The surface covered by the binder belonged to a cupin from unclassified Acidimicrobiia, and it consisted of beta strands bordered by loops and a short helix. The binder was a nanobody. Every structure and outcome here came from computer prediction, and none was measured in the laboratory.

The target sequence: MSGAMSKNPEIAGEKKDVPFATQFTVDMPSGSVTKGILQPGWKWSTHIKPMIGGELCQAPHFGVVIEGSLTILQDGVETICNAGDVLHATPGHDAWVNGNQTVVMYEFAQTNLFAHKK

The starting nanobody: QVQLVESGGGSVQAGGSLRLSCAASGSSIRGYYMGWYRQAPGKQRELVAAIFGGTYTNYADFVKGRFTISRDNAKNTVYLQMNSLKPEDTAVYYCKADGPFITVNPDEYRYWGQGTQVTVSS

Predicted complex (target, then binder):
Amino acid sequence: MSGAMSKNPEIAGEKKDVPFATQFTVDMPSGSVTKGILQPGWKWSTHIKPMIGGELCQAPHFGVVIEGSLTILQDGVETICNAGDVLHATPGHDAWVNGNQTVVMYEFAQTNLFAHKK
Amino acid sequence: QVQLVESGGGSVQAGGSLRLSCAASGSSIRGYYMGWYRQAPGKQRELVAAIFGGTYTNYADFVKGRFTISRDNAKNTVYLQMNSLKPEDTAVYYCKADGPFITVNPDEYRYWGQGTQVTVSS
């Protein structure tokens, strides 16, 4: 699709409600964008792990924090992502909202990073 | 990789019932936000029902009260029980497996079945 496009995730997006969090995903020509709203007290190992199993979150993340503060724990290292920060996480982590402020963040996923033939 | 195969579709008279099954293979569906979607001729695909974990469910307004989504993790299968069917429920019904968090490659975390036809006669 050529030309300019704009979508508000909370209006045009697919809503997913999970414990202590809501996500809105829009599909765009070049990929998907998810707006995530994480409530104070949210922690992956507390609220998501019991529902899906496994020891750690296996989803990769690439995004930006708009409001609030989030900690990602991986391999014994805590990484704090504050408002304005770009974040990147590989599979195998835990994460939680810091303090009493709601986290608002956007995550990006490309539909086709680099298709090439051999 | 997850492969999804729908079954249980067919023809039924208005007021009747059908139970759709979505059998998954390749990976456990436990970590996925599972959903049923439908597409009638000339219309866009729309959400019917979704389930996350064992008990978290979401239903489209048009099917509330008539349809029930459920899952059996031991059989790696999601079900849609459809009661009180109406002619406007006629559509191809698709199963979708969707990760709870977005990744850099949606083709690896979003999977669709091939669909099963449901036809409701007046």

Numbering ran sequentially along each chain, without an antibody scheme. At the start, the binder's CDR3 loop reached across the strands, its F52 in CDR2 lay against the target's V18, M51 and I52, and its K96, D98 and R110 formed salt bridges with the target's E14, K16 and D27. Each round made its changes together on the running best binder, so no single change could take sure credit or blame.

The first round, G99L+I102F+V104A, gave a predicted gain and became the running best. In CDR3, I102 had rested on the target's T34, whereas the new phenylalanine lay against the target's Q58 and A59, perhaps because a broad ring suited that loop. L99 lost glycine's backbone hydrogen bond to the target's K16, and position 104 stayed at the fringe.

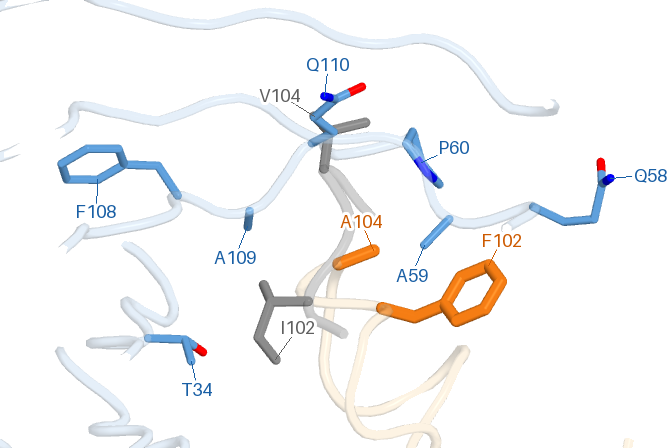
I102F and V104A near target T34, Q58, A59 and A109, with old side chains gray, new ones orange and target residues blue. These views use one predicted model apiece and draw its polar contacts as dashes; the text follows the consensus of the predictions, so the two can differ.

With Y33F+F52S+N58G, the modelled interface deteriorated sharply, and no reliable pose emerged. The binder's Y33, in CDR1, had donated a hydrogen bond to the backbone of target D17, which phenylalanine could not do. Its F52 had covered the target's V18, P19, M51 and I52, a greasy patch for which serine was probably too small and polar. Binder N58 had only grazed the target.

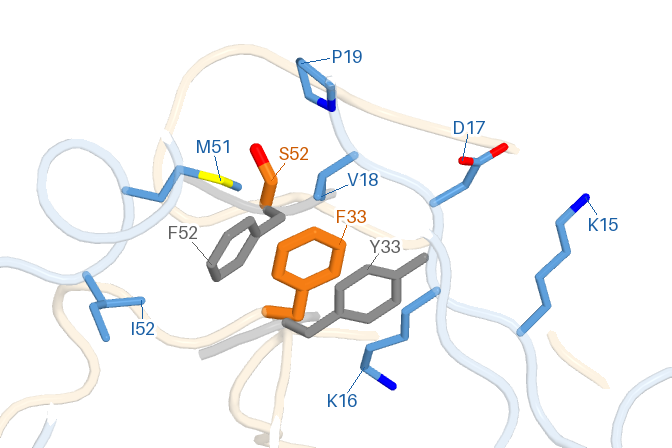
Y33F and F52S beside target K16, D17, V18, M51 and I52.

G31L+F101M+P106G ranked far worse, and the model could not settle on a placement. Binder G31 and P106 had made only glancing contact, but F101 had nestled against the target's V18, W42 and I48. A flexible methionine may have been a poor substitute for a rigid ring there.

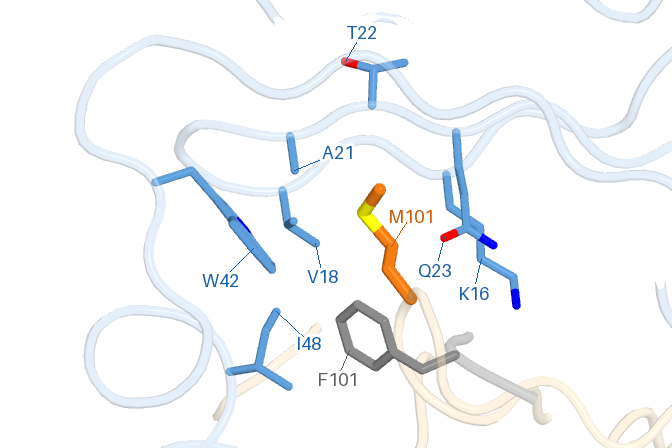
F101M among target V18, A21, W42 and I48.

Next came Y56M+P100F+N105D, a predicted loss with no dependable pose. In CDR2, Y56 had lain along the target's D17, V18 and P19, and methionine removed both its flat face and its hydroxyl. In CDR3, P100 had touched target V18, where phenylalanine was possibly too bulky. Binder N105 had been peripheral.

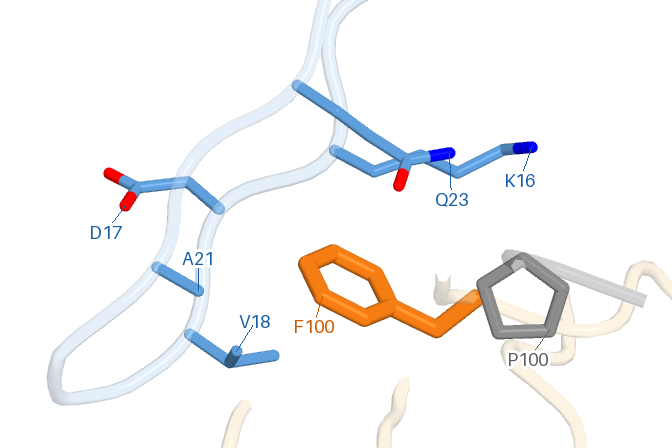
P100F near target K16, V18 and Q23.

Y56F+P100V+A104L was predicted to bind more tightly and became the running best. Binder F56 gave up tyrosine's hydrogen bond to the backbone of target V18 but still covered D17 through P19, suggesting that the ring mattered more than the hydroxyl. V100 kept the contact with target V18, and L104 remained marginal. Nearby, binder L99 regained the backbone bond to target K16, while T103 settled against target V33 and hydrogen-bonded to T34.

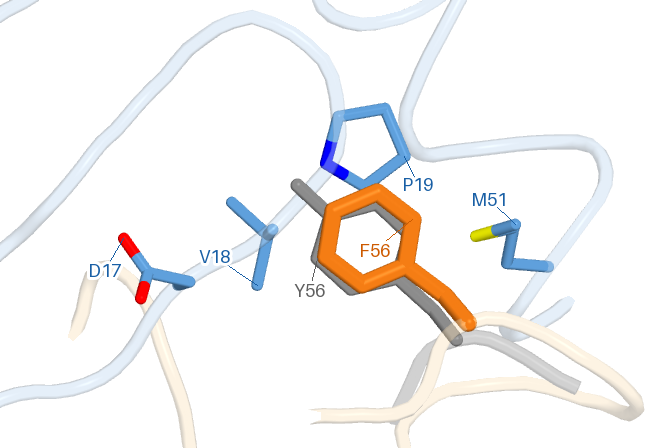
Y56F alongside target D17, V18 and P19.

N58S+V100T+Y109F was predicted to be severely damaging. Threonine has nearly the shape of valine, yet binder T100 traded packing on target V18 for a hydrogen bond to K16. The pose shifted, and binder L99 lost its own bond to that lysine, so a polar group at 100 may have pulled the loop out of place. Binder S58 only brushed target D17, where asparagine had packed, and position 109 had no lasting contact either way.

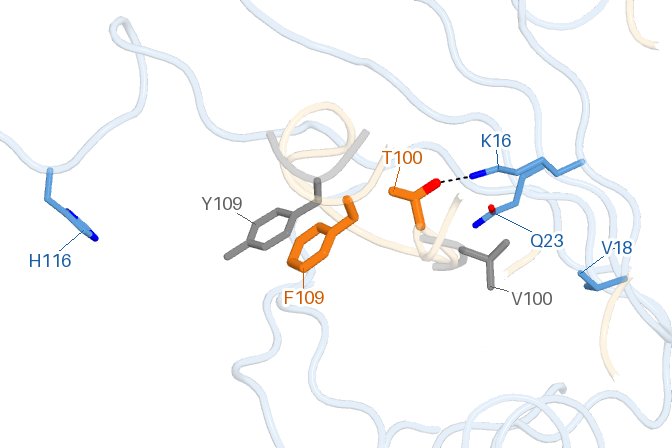
V100T and Y109F with target K16, V18, Q23 and H116.

For Y33E+V100Y+N105S the predicted loss was large, and the pose was uncertain. Binder Y33 had packed against the target's K16 and V18, and glutamate replaced that ring with a negative charge near target D17. Tyrosine put a large ring at binder position 100, where compact valine had fitted. Binder N105 had bonded to the backbone of target S32, which the shorter serine might not have reached.

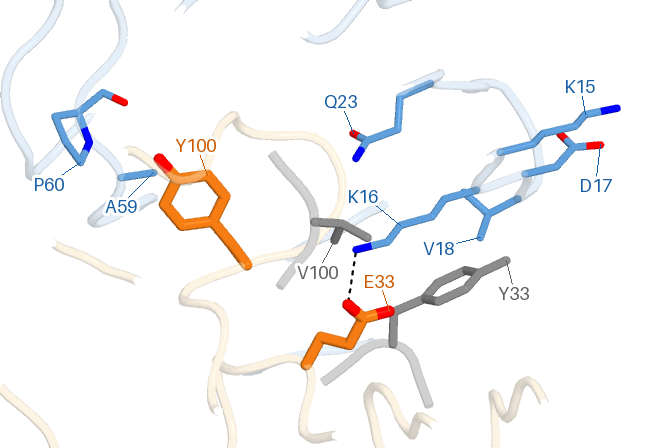
V100Y and Y33E around target K16, D17 and V18.

N58R+V100K+R110H ranked far below the running best and yielded no trustworthy pose. Binder R110 had formed a salt bridge with target D27 and a hydrogen bond with S32, and histidine, shorter and mostly uncharged, was unlikely to do both. Lysine at 100 brought a charge to the contact with target V18, close to the positive K16. Arginine at 58 replaced a small side chain that had packed on target D17.

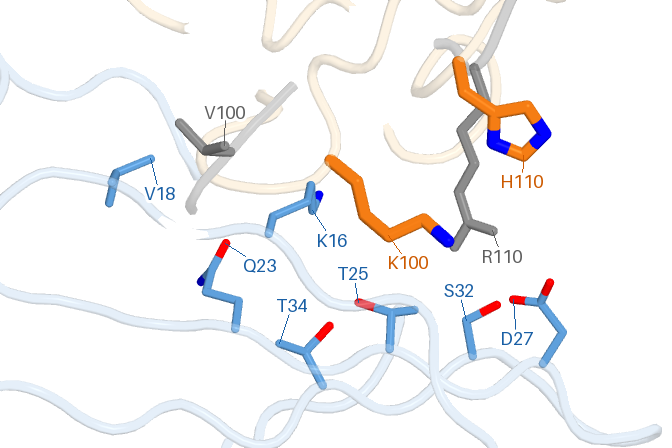
V100K and R110H, laid onto the earlier design's pose, with target K16, V18, D27 and S32.

N58R+D98E+F102E was predicted to bind much more weakly. Binder E98 kept the salt bridge to target K16, along with the awkward closeness to the negative E14, and R58 moved from target D17 to K15. The clearest difference was at binder position 102, where phenylalanine had covered the target's Q58, A59 and P60 and glutamate held nothing. Binder T103 also lost its grip on target V33 and T34. That loop of the target seemed to prefer a nonpolar partner.

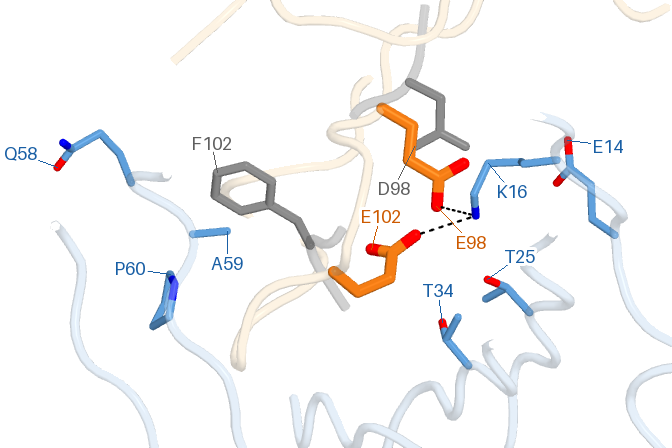
F102E and D98E with target E14, K16, Q58, A59 and P60.

Under F52V+F101Y+T103Y the modelled interface deteriorated badly, and the pose moved. Binder V52 reached only M51 of the target's greasy patch. Y101 kept its backbone bond to target Q23 but left V18, A21, W42 and I48 for A59. Binder T103 had fitted against the target's V33, T34 and E107 through A109, whereas tyrosine merely skimmed H61 and E107, presumably being too large for that spot. Binder F102 lost its packing as well.

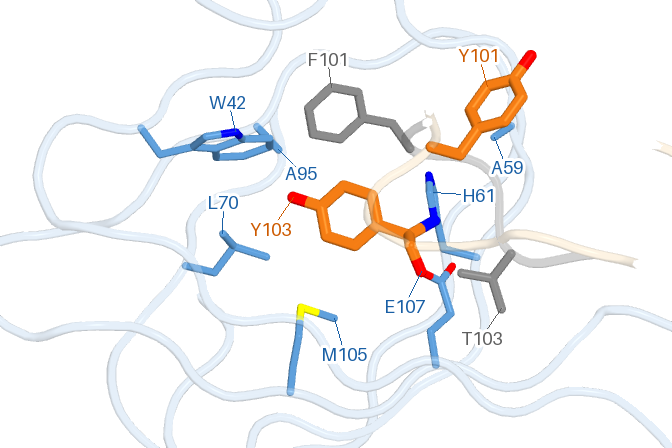
T103Y and F101Y, with the old binder laid onto the new pose, near target W42, A59, H61 and E107.

L99Y+L104K+R110Y ranked worse. Binder Y110 gave up the salt bridge to target D27 and lay against K117 and K118 instead, while Y99 lost the backbone bond to target K16 and K104 made little contact. In the shifted pose, binder F101 left target V18 and touched T34. The new packing apparently did not make up for the lost polar anchors.

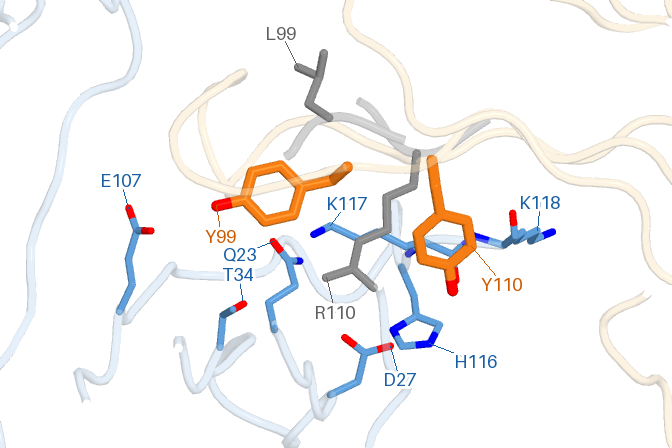
R110Y and L99Y with target Q23, D27, T34, K117 and K118.

K96N+F102D+N105Q brought a heavy predicted loss. Without the charge of binder K96, the salt bridge to target E14 disappeared, and the hydrogen bond from framework Y37 to the same glutamate went too. Binder D102 touched only A59 of the target loop, again a poor showing for an acid there. Q105, one carbon longer than asparagine, no longer bonded to the backbone of target S32.

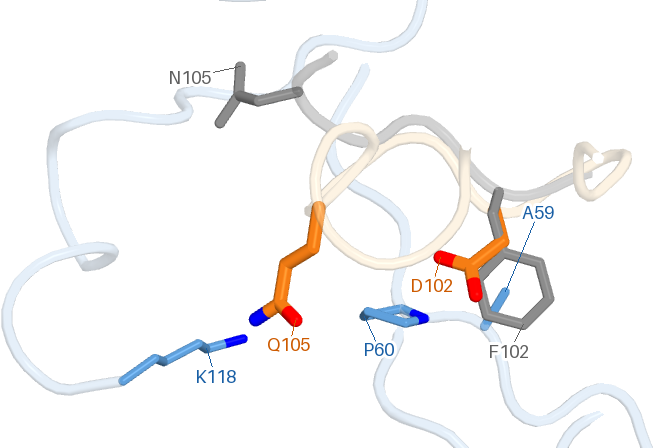
N105Q and F102D, with the old binder laid onto the new pose, near target A59, P60 and K118.

F52L+L99V+L104A was predicted to be advantageous and became the running best. Binder L52 let go of the target's P19 and I48 but held V18, M51 and I52, so the patch seemed to need a sizeable hydrophobic group, though not necessarily a ring. V99 kept the backbone bond to target K16, and A104 stayed at the edge. Binder T103 added contact with target S32, while Y33 lost its bond to target D17 and F102 left Q58. These contacts did not clearly explain the gain.

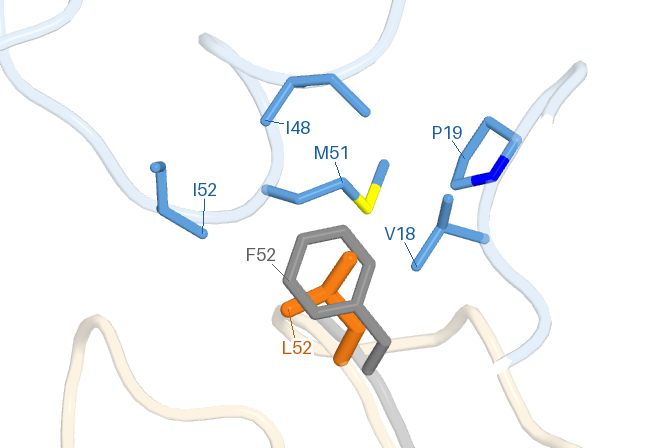
F52L against target V18, P19, I48, M51 and I52.

D98Y+V99Q+T103Y ranked far worse, with no convincing pose. Tyrosine at binder position 98 removed the charge that had paired with target K16, and glutamine replaced the valine whose backbone had bonded to that lysine. Binder T103 had been tucked among the target's strands, bonded to T34, and tyrosine again seemed too big for the space.

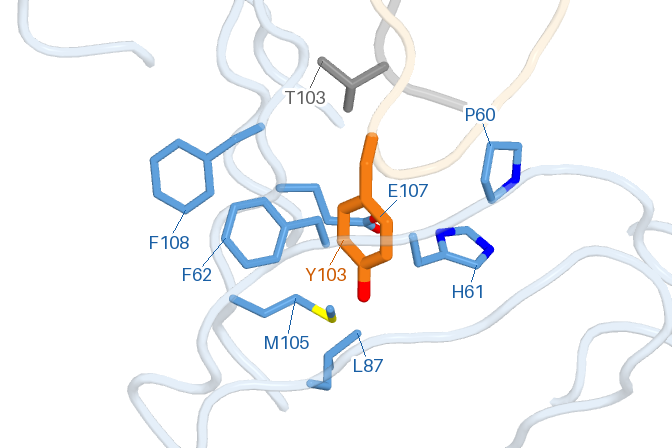
T103Y, laid onto the earlier design's pose, near target H61, E107 and F108.

Y33R+G53P+F101M was predicted to bind far more weakly, and its placement was unresolved. Binder F101 had by now been surrounded by the target's V18, A21, Q23, L38, W42 and I48, a pocket that methionine probably filled less well. Arginine at binder position 33 put a positive charge where the ring had lain on target K16. Binder G53 had hardly touched the target, though proline could have strained CDR2.

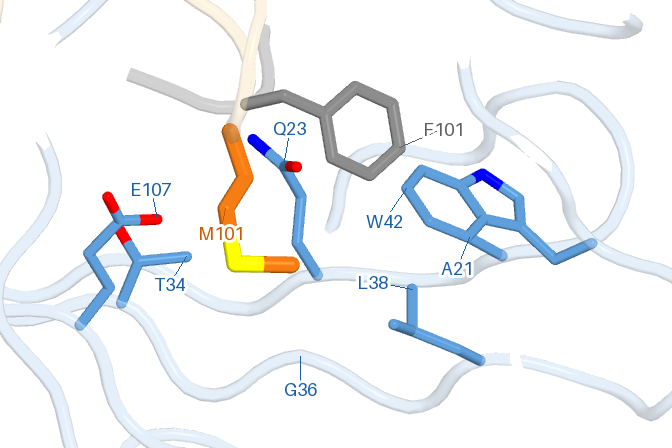
F101M amid target A21, Q23, L38 and W42.

Y33D+F56L+F101Y produced a large predicted loss and no credible pose. Aspartate removed the binder's ring from target K16 and V18, and leucine removed the one lying along D17 through P19. Tyrosine at 101 added only a hydroxyl, but burying one in a largely nonpolar pocket may have been costly.

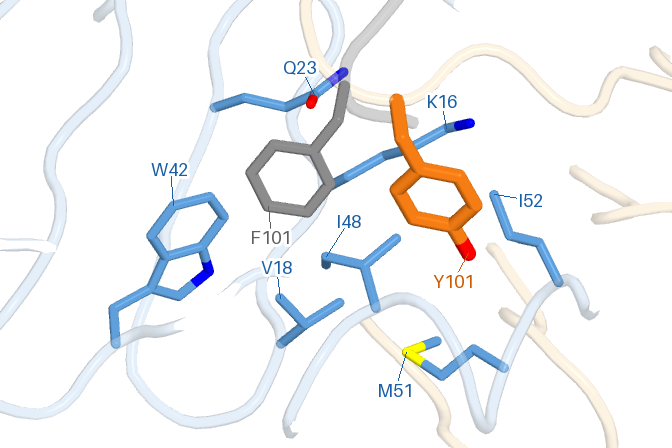
F101Y with target V18, Q23, W42 and I48.

The best design overall was therefore the one from round thirteen, carrying F52L+Y56F+G99V+P100V+I102F+V104A relative to the start. It ranked far better than the starting nanobody, although its predicted interface was only moderately confident.

Its sequence: QVQLVESGGGSVQAGGSLRLSCAASGSSIRGYYMGWYRQAPGKQRELVAAILGGTFTNYADFVKGRFTISRDNAKNTVYLQMNSLKPEDTAVYYCKADVVFFTANPDEYRYWGQGTQVTVSS

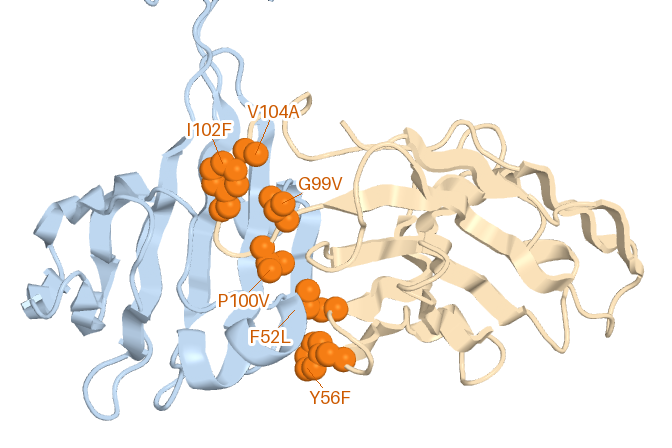
The whole final complex, with the target pale blue, the binder pale orange and the side chains that differ from the start as orange spheres.

So what did this target want? As far as grouped changes could show, the predictions favored a hydrophobic center built around target V18. That meant phenylalanine at binder position 101 in the pocket by target W42 and I48, a compact nonpolar residue at 100, leucine or phenylalanine at 52 against target M51 and I52, an aromatic ring at 56 and tyrosine at 33. Further along CDR3, they favored phenylalanine at 102 on target A59 and P60, and a small threonine at 103 bonded to target T34. Valine or leucine served at 99, and the outlying 104 accepted nonpolar residues of several sizes.

Around that center, the predictions favored keeping the binder's polar partners: K96 and Y37 for target E14, D98 for K16, R110 for D27, and N58 and N105 for the backbones of D17 and S32. They disfavored designs with charges at binder positions 33 or 102, polar or bulky residues at 100, small ones at 52, tyrosine at 103, or even a close substitute for F101.